Side-chain changes in a minibinder against PurS

The target was PurS, a subunit of bacterial phosphoribosylformylglycinamidine synthase, an enzyme of purine biosynthesis.

Target sequence: MMAAYLARVYVSLKPTVNDPQGNTIADGLRSLGFGEVGGVRAGKYIEVRLTAASAEEARGRIDAMCDKLLANPIIETYRFEVEDQPGG

Starting sequence of the 90-residue minibinder: PSKAFVERVFKKYEKELKKYQKIMEAKGYDKEYLEAYLESAKKAAAEGQPDSVLEGLFYVNIGGQVGISEKDKEELRKLVLKIYREAKSQ

Here is the predicted structure of the unmutated complex.
């Protein structure tokens, strides 16, 4: 039996990896008058809708998706949350 | 294709790829950025994954990079696609 799930995936750069996008955003914020900004780290938020036999199976599939495509373990870390999606 | 064959094909183009490593580093993208993309591409090639998987890897890893020109991104995309296809054709 298959059920619908929503996975919320949060991908961040490892702390030791430079973030030029974050640096550009920080510069922009300071130019807009937010001089208190000490730094910005930009990441990815990805929503995946899927069907699976259980939440446990869904989590395993999401973990595989992160390992194979959604995140890159050389430079990124990820975490995710899986929730039931009864109305699809 | 074997993992060893895929690695040899990518190494054949390492001088061409080095150009993009230098472009990215000049914009603050540590050498691990291009390395991460290429390692993912090699893994997908060894699994025989279709070109669309490589396109996804490009967009997730390279496509959003700030400071790298669209021309340079497109040239890198085309180069890696060429290498990828050769690597899959053992």
């Amino acid at each position: 039996m298959m059920a619908a799930y929503l996975a919320r995936v949060y991908v961040s750069l490892k702390p030791t990896v430079n973030d030029p996008q974050g640096n550009t955003i920080a510069d922009g914020l300071r130019s807009l008058g937010f001089g208190e900004v000490g730094g910005v780290r930009a990441g990815k938020y990805i929503e995946v809708r899927l069907t699976a036999a259980s939440a446990e199976e869904a989590r395993g599939r999401i973990d595989a998706m992160c390992d194979k495509l959604l995140a890159n373990p050389i430079i990124e870390t990820y975490r995710f949350e899986v929730e039931d999606q009864p109305g699809g | 294709p074997s993992k060893a064959f895929v690695e040899r094909v990518f190494k054949k183009y390492e001088k061409e790829l080095k150009k993009y490593q230098k472009i990215m580093e000049a914009k603050g993208y540590d050498k691990e950025y291009l390395e991460a993309y290429l390692e993912s591409a090699k893994k997908a090639a060894a699994e025989g994954q279709p070109d669309s998987v490589l396109e996804g890897l490009f967009y997730v890893n390279i496509g959003g990079q700030v400071g790298i020109s669209e021309k340079d991104k497109e040239e890198l995309r085309k180069l890696v696609l060429k290498i990828y296809r050769e690597a899959k054709s053992q």

The site on PurS was made largely of loops. One ran from T16 to D19, between the strand residue L13 and a helix bearing P20, Q21 and T24. Another, from L69 to I75, was mostly hydrophobic but had the polar N72 in its middle. Just before it came the charged helix residues D67 and K68, and the strand residues K44 and I46 lay nearby.

The binder met this surface with its second and third helices and adjoining loops. Each variant was made from the best design so far, called the baseline, and compared with it. All structures, and all gains, losses and neutral effects, were computational estimates rather than measurements.

The first change was K43R, in the binder's second helix, where the lysine formed a salt bridge with target D67. The predicted verdict was a gain in affinity. Arginine kept the salt bridge and added a hydrogen bond to the backbone of D67. Its broad guanidinium group can donate hydrogen bonds in several directions, which probably let it engage side chain and backbone together. K43R entered the baseline.

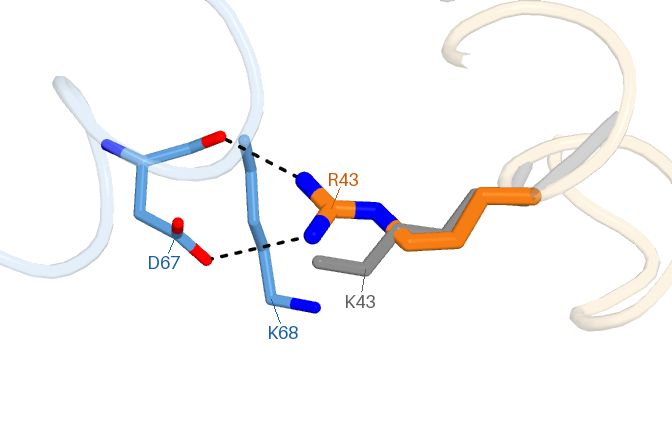
K43R beside target D67 and K68, with the old side chain in gray, the new one in orange and target residues in blue. These views use one predicted model apiece and draw its polar contacts as dashes; the text goes by what most predictions agree on, which may be fewer bonds.

R43Y replaced the arginine that held both the side chain and the backbone of target D67. After this change, the binder was expected to lose affinity relative to the baseline. Tyrosine made neither interaction and only grazed target K68, so the neutral ring apparently offered little in exchange. R43 stayed.

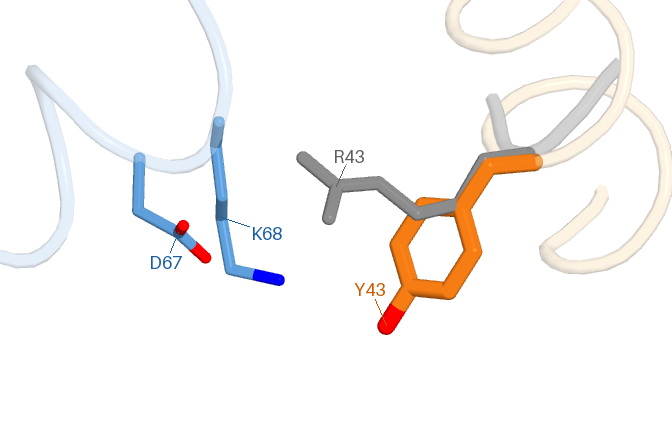
R43Y with target D67 and K68.

K27M changed a lysine in the binder's first helix that had only glancing contact with target P20. The K27M form was predicted to grip the target about as tightly as the baseline. Methionine brushed P20 just as lightly, suggesting that the position was too peripheral for the exchange to matter. K27 was retained.

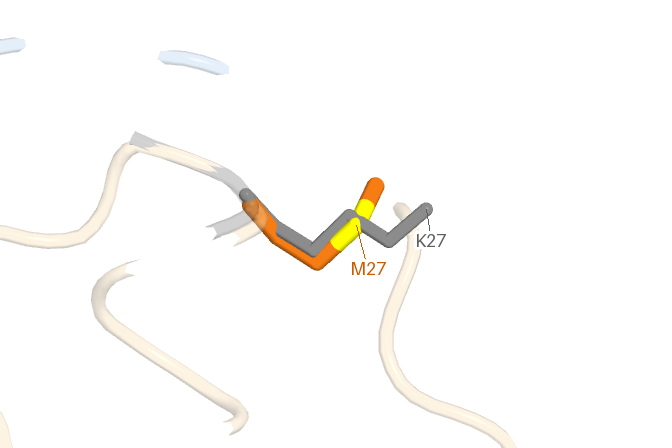
K27M, with no target residue near enough to be drawn.

E32D shortened an acidic side chain in the second helix that lightly touched target I74 and I75. Its computed effect on binding was neutral. Aspartate kept the same charge and the same faint contacts, so little seemed to depend on the extra length of glutamate. The change was not carried forward.

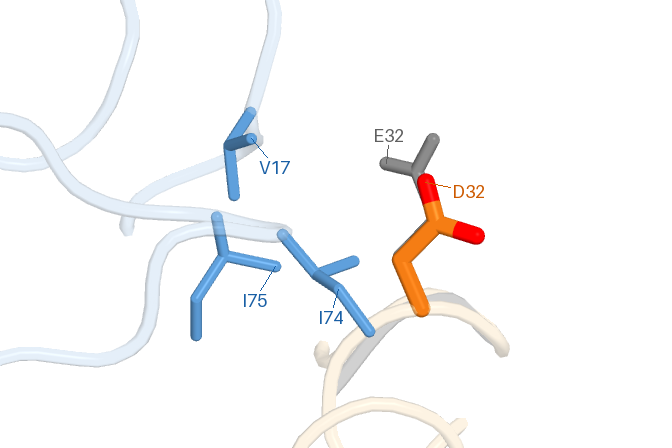
E32D near target V17, I74 and I75.

A36K changed a second-helix alanine that rested against target N72, I74 and I75, with its backbone hydrogen-bonded to N72. It seemed from the prediction that this left affinity far lower. The binder could not be placed on the target with confidence, so no new contacts could be described. A long, charged side chain plausibly did not fit a largely hydrophobic space that had held a methyl group. A36 remained.

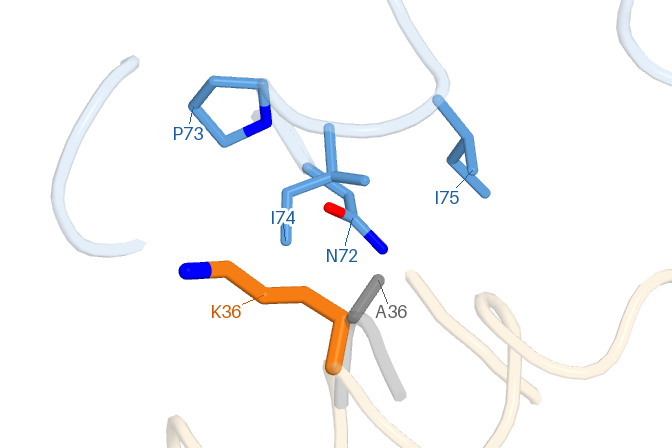
A36K with target N72, P73, I74 and I75.

Y33M altered a second-helix tyrosine that lay against target L13, V17 and I75 and formed a hydrogen bond to the backbone of N18. The computed verdict was a loss of affinity. Methionine still reached L13 and I75, but the V17 packing and the hydrogen bond were gone. A flexible hydrophobic chain could apparently do only part of the work of a broad ring tipped with a hydroxyl. The baseline kept Y33.

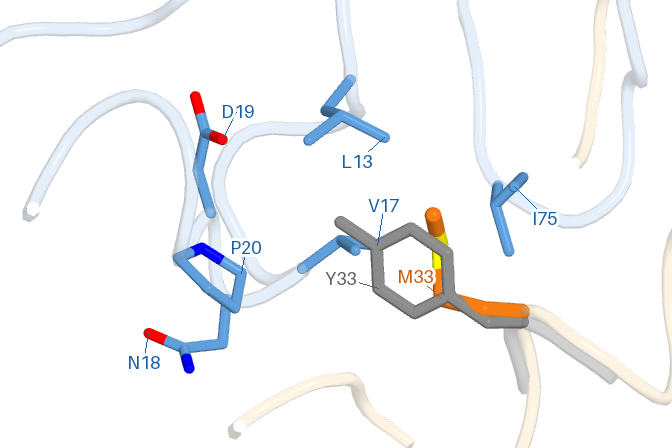
Y33M among target residues including L13, V17, N18 and I75.

In the third helix, N61E replaced an asparagine that was hydrogen-bonded to target N72. With this change, the binder showed lower predicted affinity than the baseline. Glutamate still bonded to N72 and also packed against it, so the local contacts did not explain the result. Elsewhere, binder R43 lost its hydrogen bond to the backbone of target D67, and the longer, charged side chain may have disturbed how the binder sat. The variant was set aside.

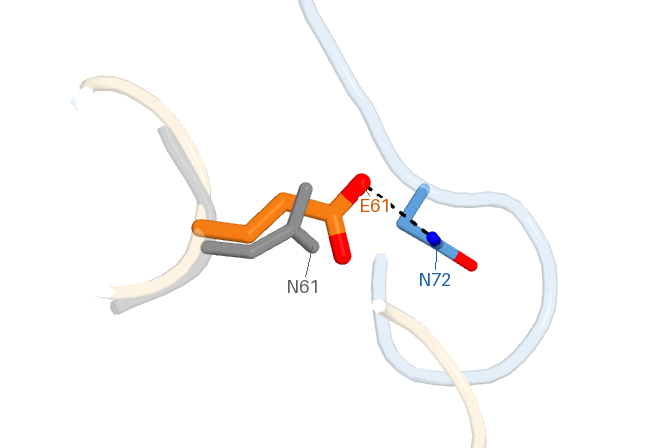
N61E beside target N72.

A36D put an acid in place of the alanine nestled against target N72, I74 and I75. This form was modelled as holding the target far less tightly. Aspartate had a hydrogen bond to N72 and packed against N72 and I74, but no longer against I75. Along the same helix, binder E39 lost its packing with target I74, binder S40 its hydrogen bond to N72, and binder R43 its bond to the D67 backbone. Together with A36K, this suggested that the position had no room for a larger side chain of either charge. The baseline was unchanged.

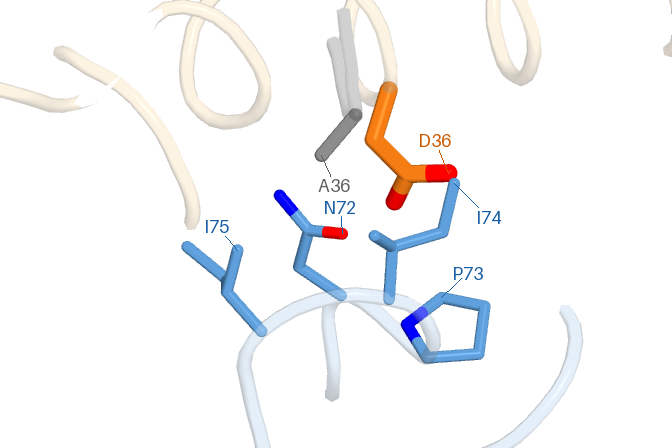
A36D with target N72, P73, I74 and I75.

R43M exchanged the arginine bonded to target D67 for a long, uncharged residue. For binding, the prediction was unfavorable. Methionine found no lasting contact with the target. As with tyrosine, a largely nonpolar side chain seemed a poor match for this charged part of the site, and R43 was kept.

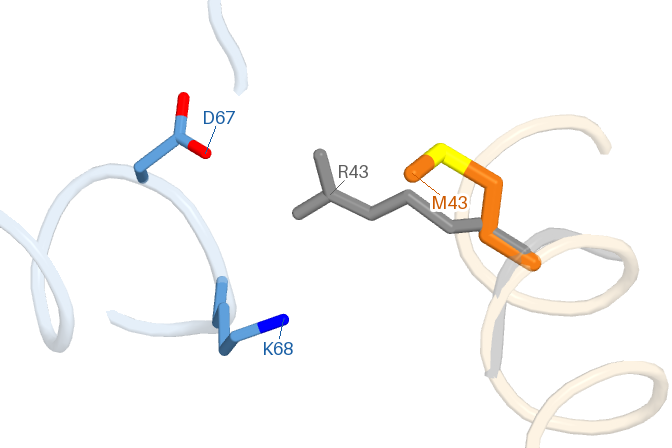
R43M near target D67 and K68.

Y33E removed the ring that spanned target L13, V17 and I75, along with its hydrogen bond to the N18 backbone. The change appeared to leave computed affinity much lower. Glutamate only skimmed those residues, and new packing between binder D30 and target N18 did not compensate. Methionine had preserved some hydrophobic contact here, whereas a carboxylate is costly to strip of water against a nonpolar patch, which may explain the larger loss. Y33 stayed.

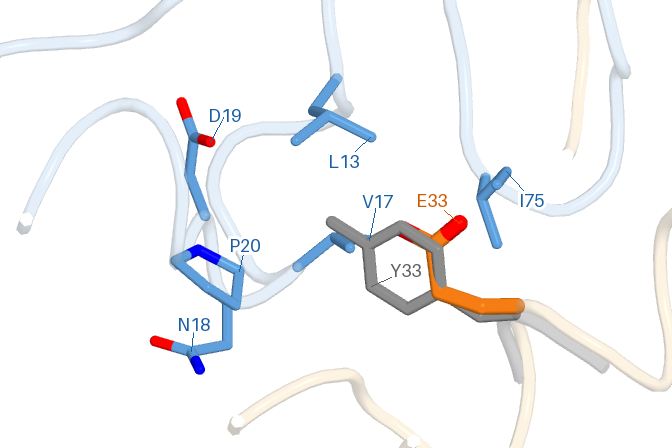
Y33E with target L13, V17, N18, I75 and their neighbors.

V60L enlarged a third-helix valine that packed against target L69 and made a hydrogen bond through its backbone to target K44. The verdict was a predicted gain in affinity. Leucine had the same partners, so the contacts alone gave no explanation. Its longer reach may have improved the fit against L69, and leucine also generally suits a helix better than the beta-branched valine. V60L joined K43R in the baseline.

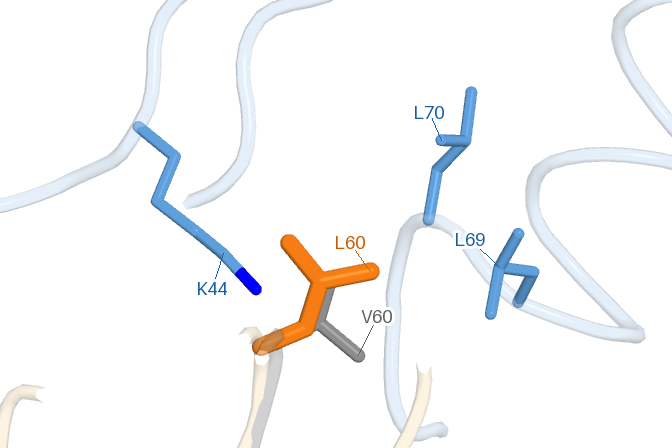
V60L beside target K44, L69 and L70.

The next variant combined A36G and S40M, a turn apart on the second helix. The alanine lay against target N72, I74 and I75, and both its backbone and the serine formed hydrogen bonds to N72. After these changes, the binder was expected to bind more strongly than the baseline. G36 only brushed N72 and I74, and both hydrogen bonds disappeared, but M40 lay across target L69, A71, N72 and P73. Binder L60 also gained contact with target L70, while binder E39 came away from I74 and binder R43 no longer sat close to the like charge of target K68.

Broader hydrophobic packing may have outweighed the lost bonds, perhaps with glycine leaving room for the helix to settle. Neither change was tried alone, so the gain belonged to the pair, and both were carried forward.

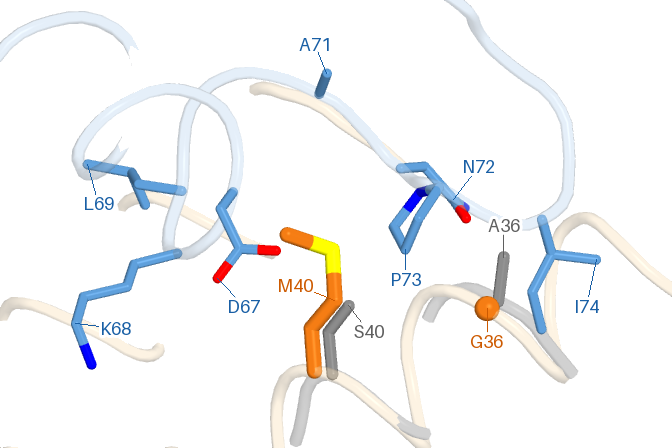
S40M and A36G with target residues including L69, A71, N72, P73 and I74.

E32D was then paired with L60F. In this baseline, binder E32 packed against target I74, while L60 contacted target L69 and L70 and kept its backbone bond to K44. The doubly changed form was predicted to grip less tightly. D32 still met I74, F60 kept the leucine's contacts and added packing against target K44 and I46, and binder Y33 gained a backbone hydrogen bond to target N72. These added contacts did not account for a loss. Since E32D alone had been neutral, strain from the rigid phenyl ring was the likelier cause, although that comparison came from an earlier baseline. Neither change was kept.

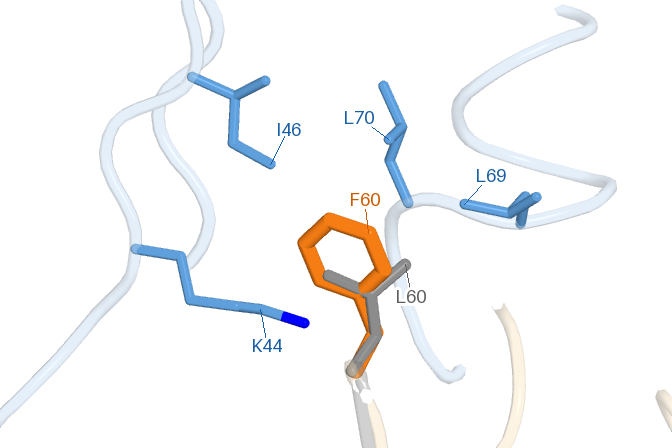
L60F with target K44, I46, L69 and L70.

L57I moved the branch point of a third-helix side chain that rested on target L69. It had essentially no effect on modelled binding. Isoleucine kept the L69 contact. Binder E39 and N61 gained packing against target I74 and N72, respectively, while binder R43 lost its packing against target D67 and K68 and came near the positive charge of K68. These shifts may have offset one another, and L57 remained.

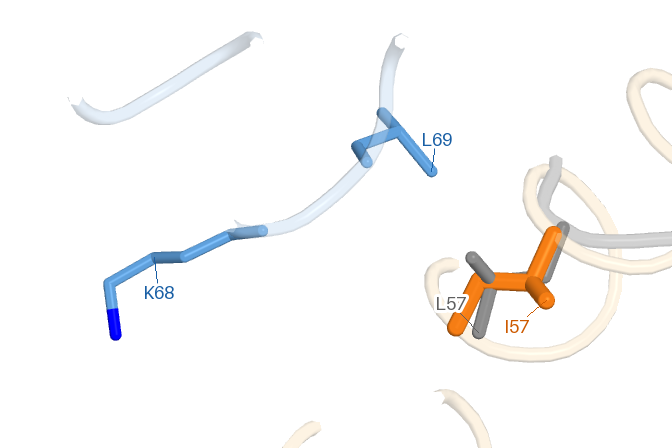
L57I beside target K68 and L69.

S52E and Y59E together placed acids at third-helix positions that had no persistent contact with the target. The pair seemed to leave predicted affinity about where it was. Neither glutamate engaged the target steadily, which was consistent with both positions lying outside the working interface. The baseline stayed as it was.

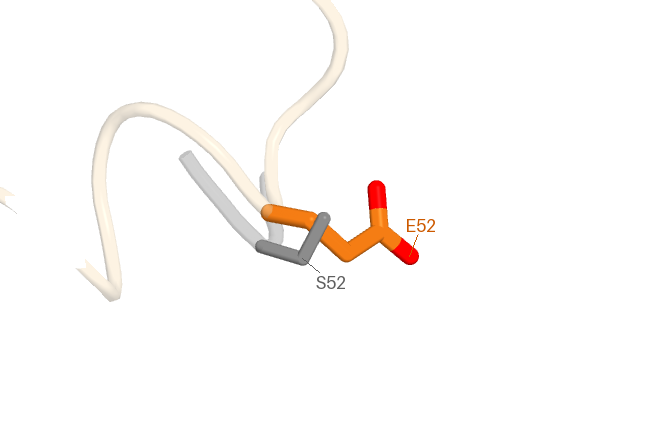
S52E, with no target residue close enough to be shown.

R43E reversed the charge of the arginine, which now packed against target D67 and K68 while keeping its salt bridge and hydrogen bond to D67. The computed verdict on affinity was neutral. Glutamate made no stable contact with the target, so the contacts did not explain why it was tolerated when tyrosine and methionine had not been. Those variants preceded the changes at binder positions 36, 40 and 60, and the interface may since have come to rely less on position 43. A charged residue of either sign might also suit the neighborhood of D67 and K68. R43 was retained.

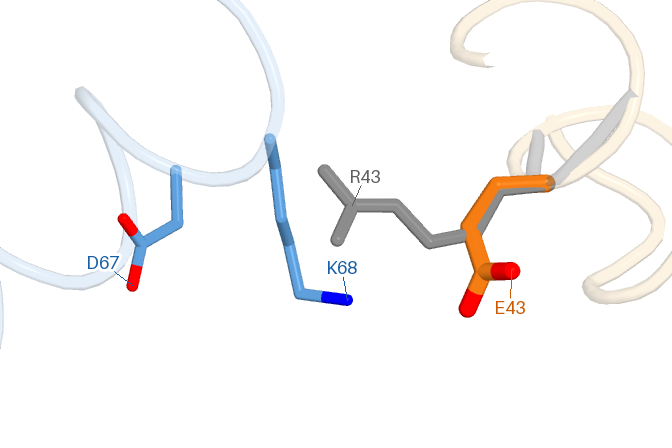
R43E with target D67 and K68.

The best design overall carried A36G, S40M, K43R and V60L. It ranked far above the starting design in the predictions, and its interface was modelled with confidence.

Final sequence: PSKAFVERVFKKYEKELKKYQKIMEAKGYDKEYLEGYLEMAKRAAAEGQPDSVLEGLFYLNIGGQVGISEKDKEELRKLVLKIYREAKSQ

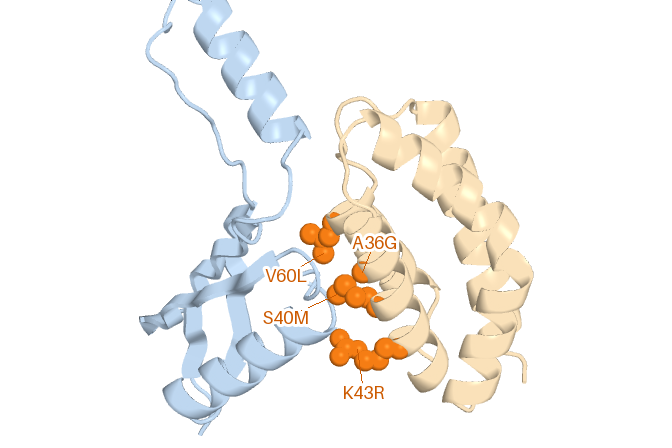
The whole final complex, with the target in pale blue, the binder in pale orange and the side chains that differ from the start as orange spheres.

Taken together, the predictions favored well-fitted hydrophobic side chains against the PurS loops. At binder position 33 they preferred tyrosine, which covered target L13, V17 and I75 while bonding to the N18 backbone. Methionine at 40, paired with glycine at 36, covered target L69 and A71 to P73. Leucine at 60 suited target L69 and L70, and either leucine or isoleucine served at 57.

Polar contacts surrounded this packing. Asparagine was preferred to glutamate at binder position 61, facing target N72. Arginine at 43, facing target D67, outranked lysine, tyrosine and methionine, although glutamate matched it in the final design. Binder G28 and D30 bonded to target N18, binder E47 paired with target K68, and binder Y29 and V66 rested on the target helix bearing P20, Q21 and T24, but these positions were never varied. The predictions weighed most heavily against a larger, charged residue at binder position 36 and an acid in place of the ring at 33, and less certainly against an aromatic ring at 60.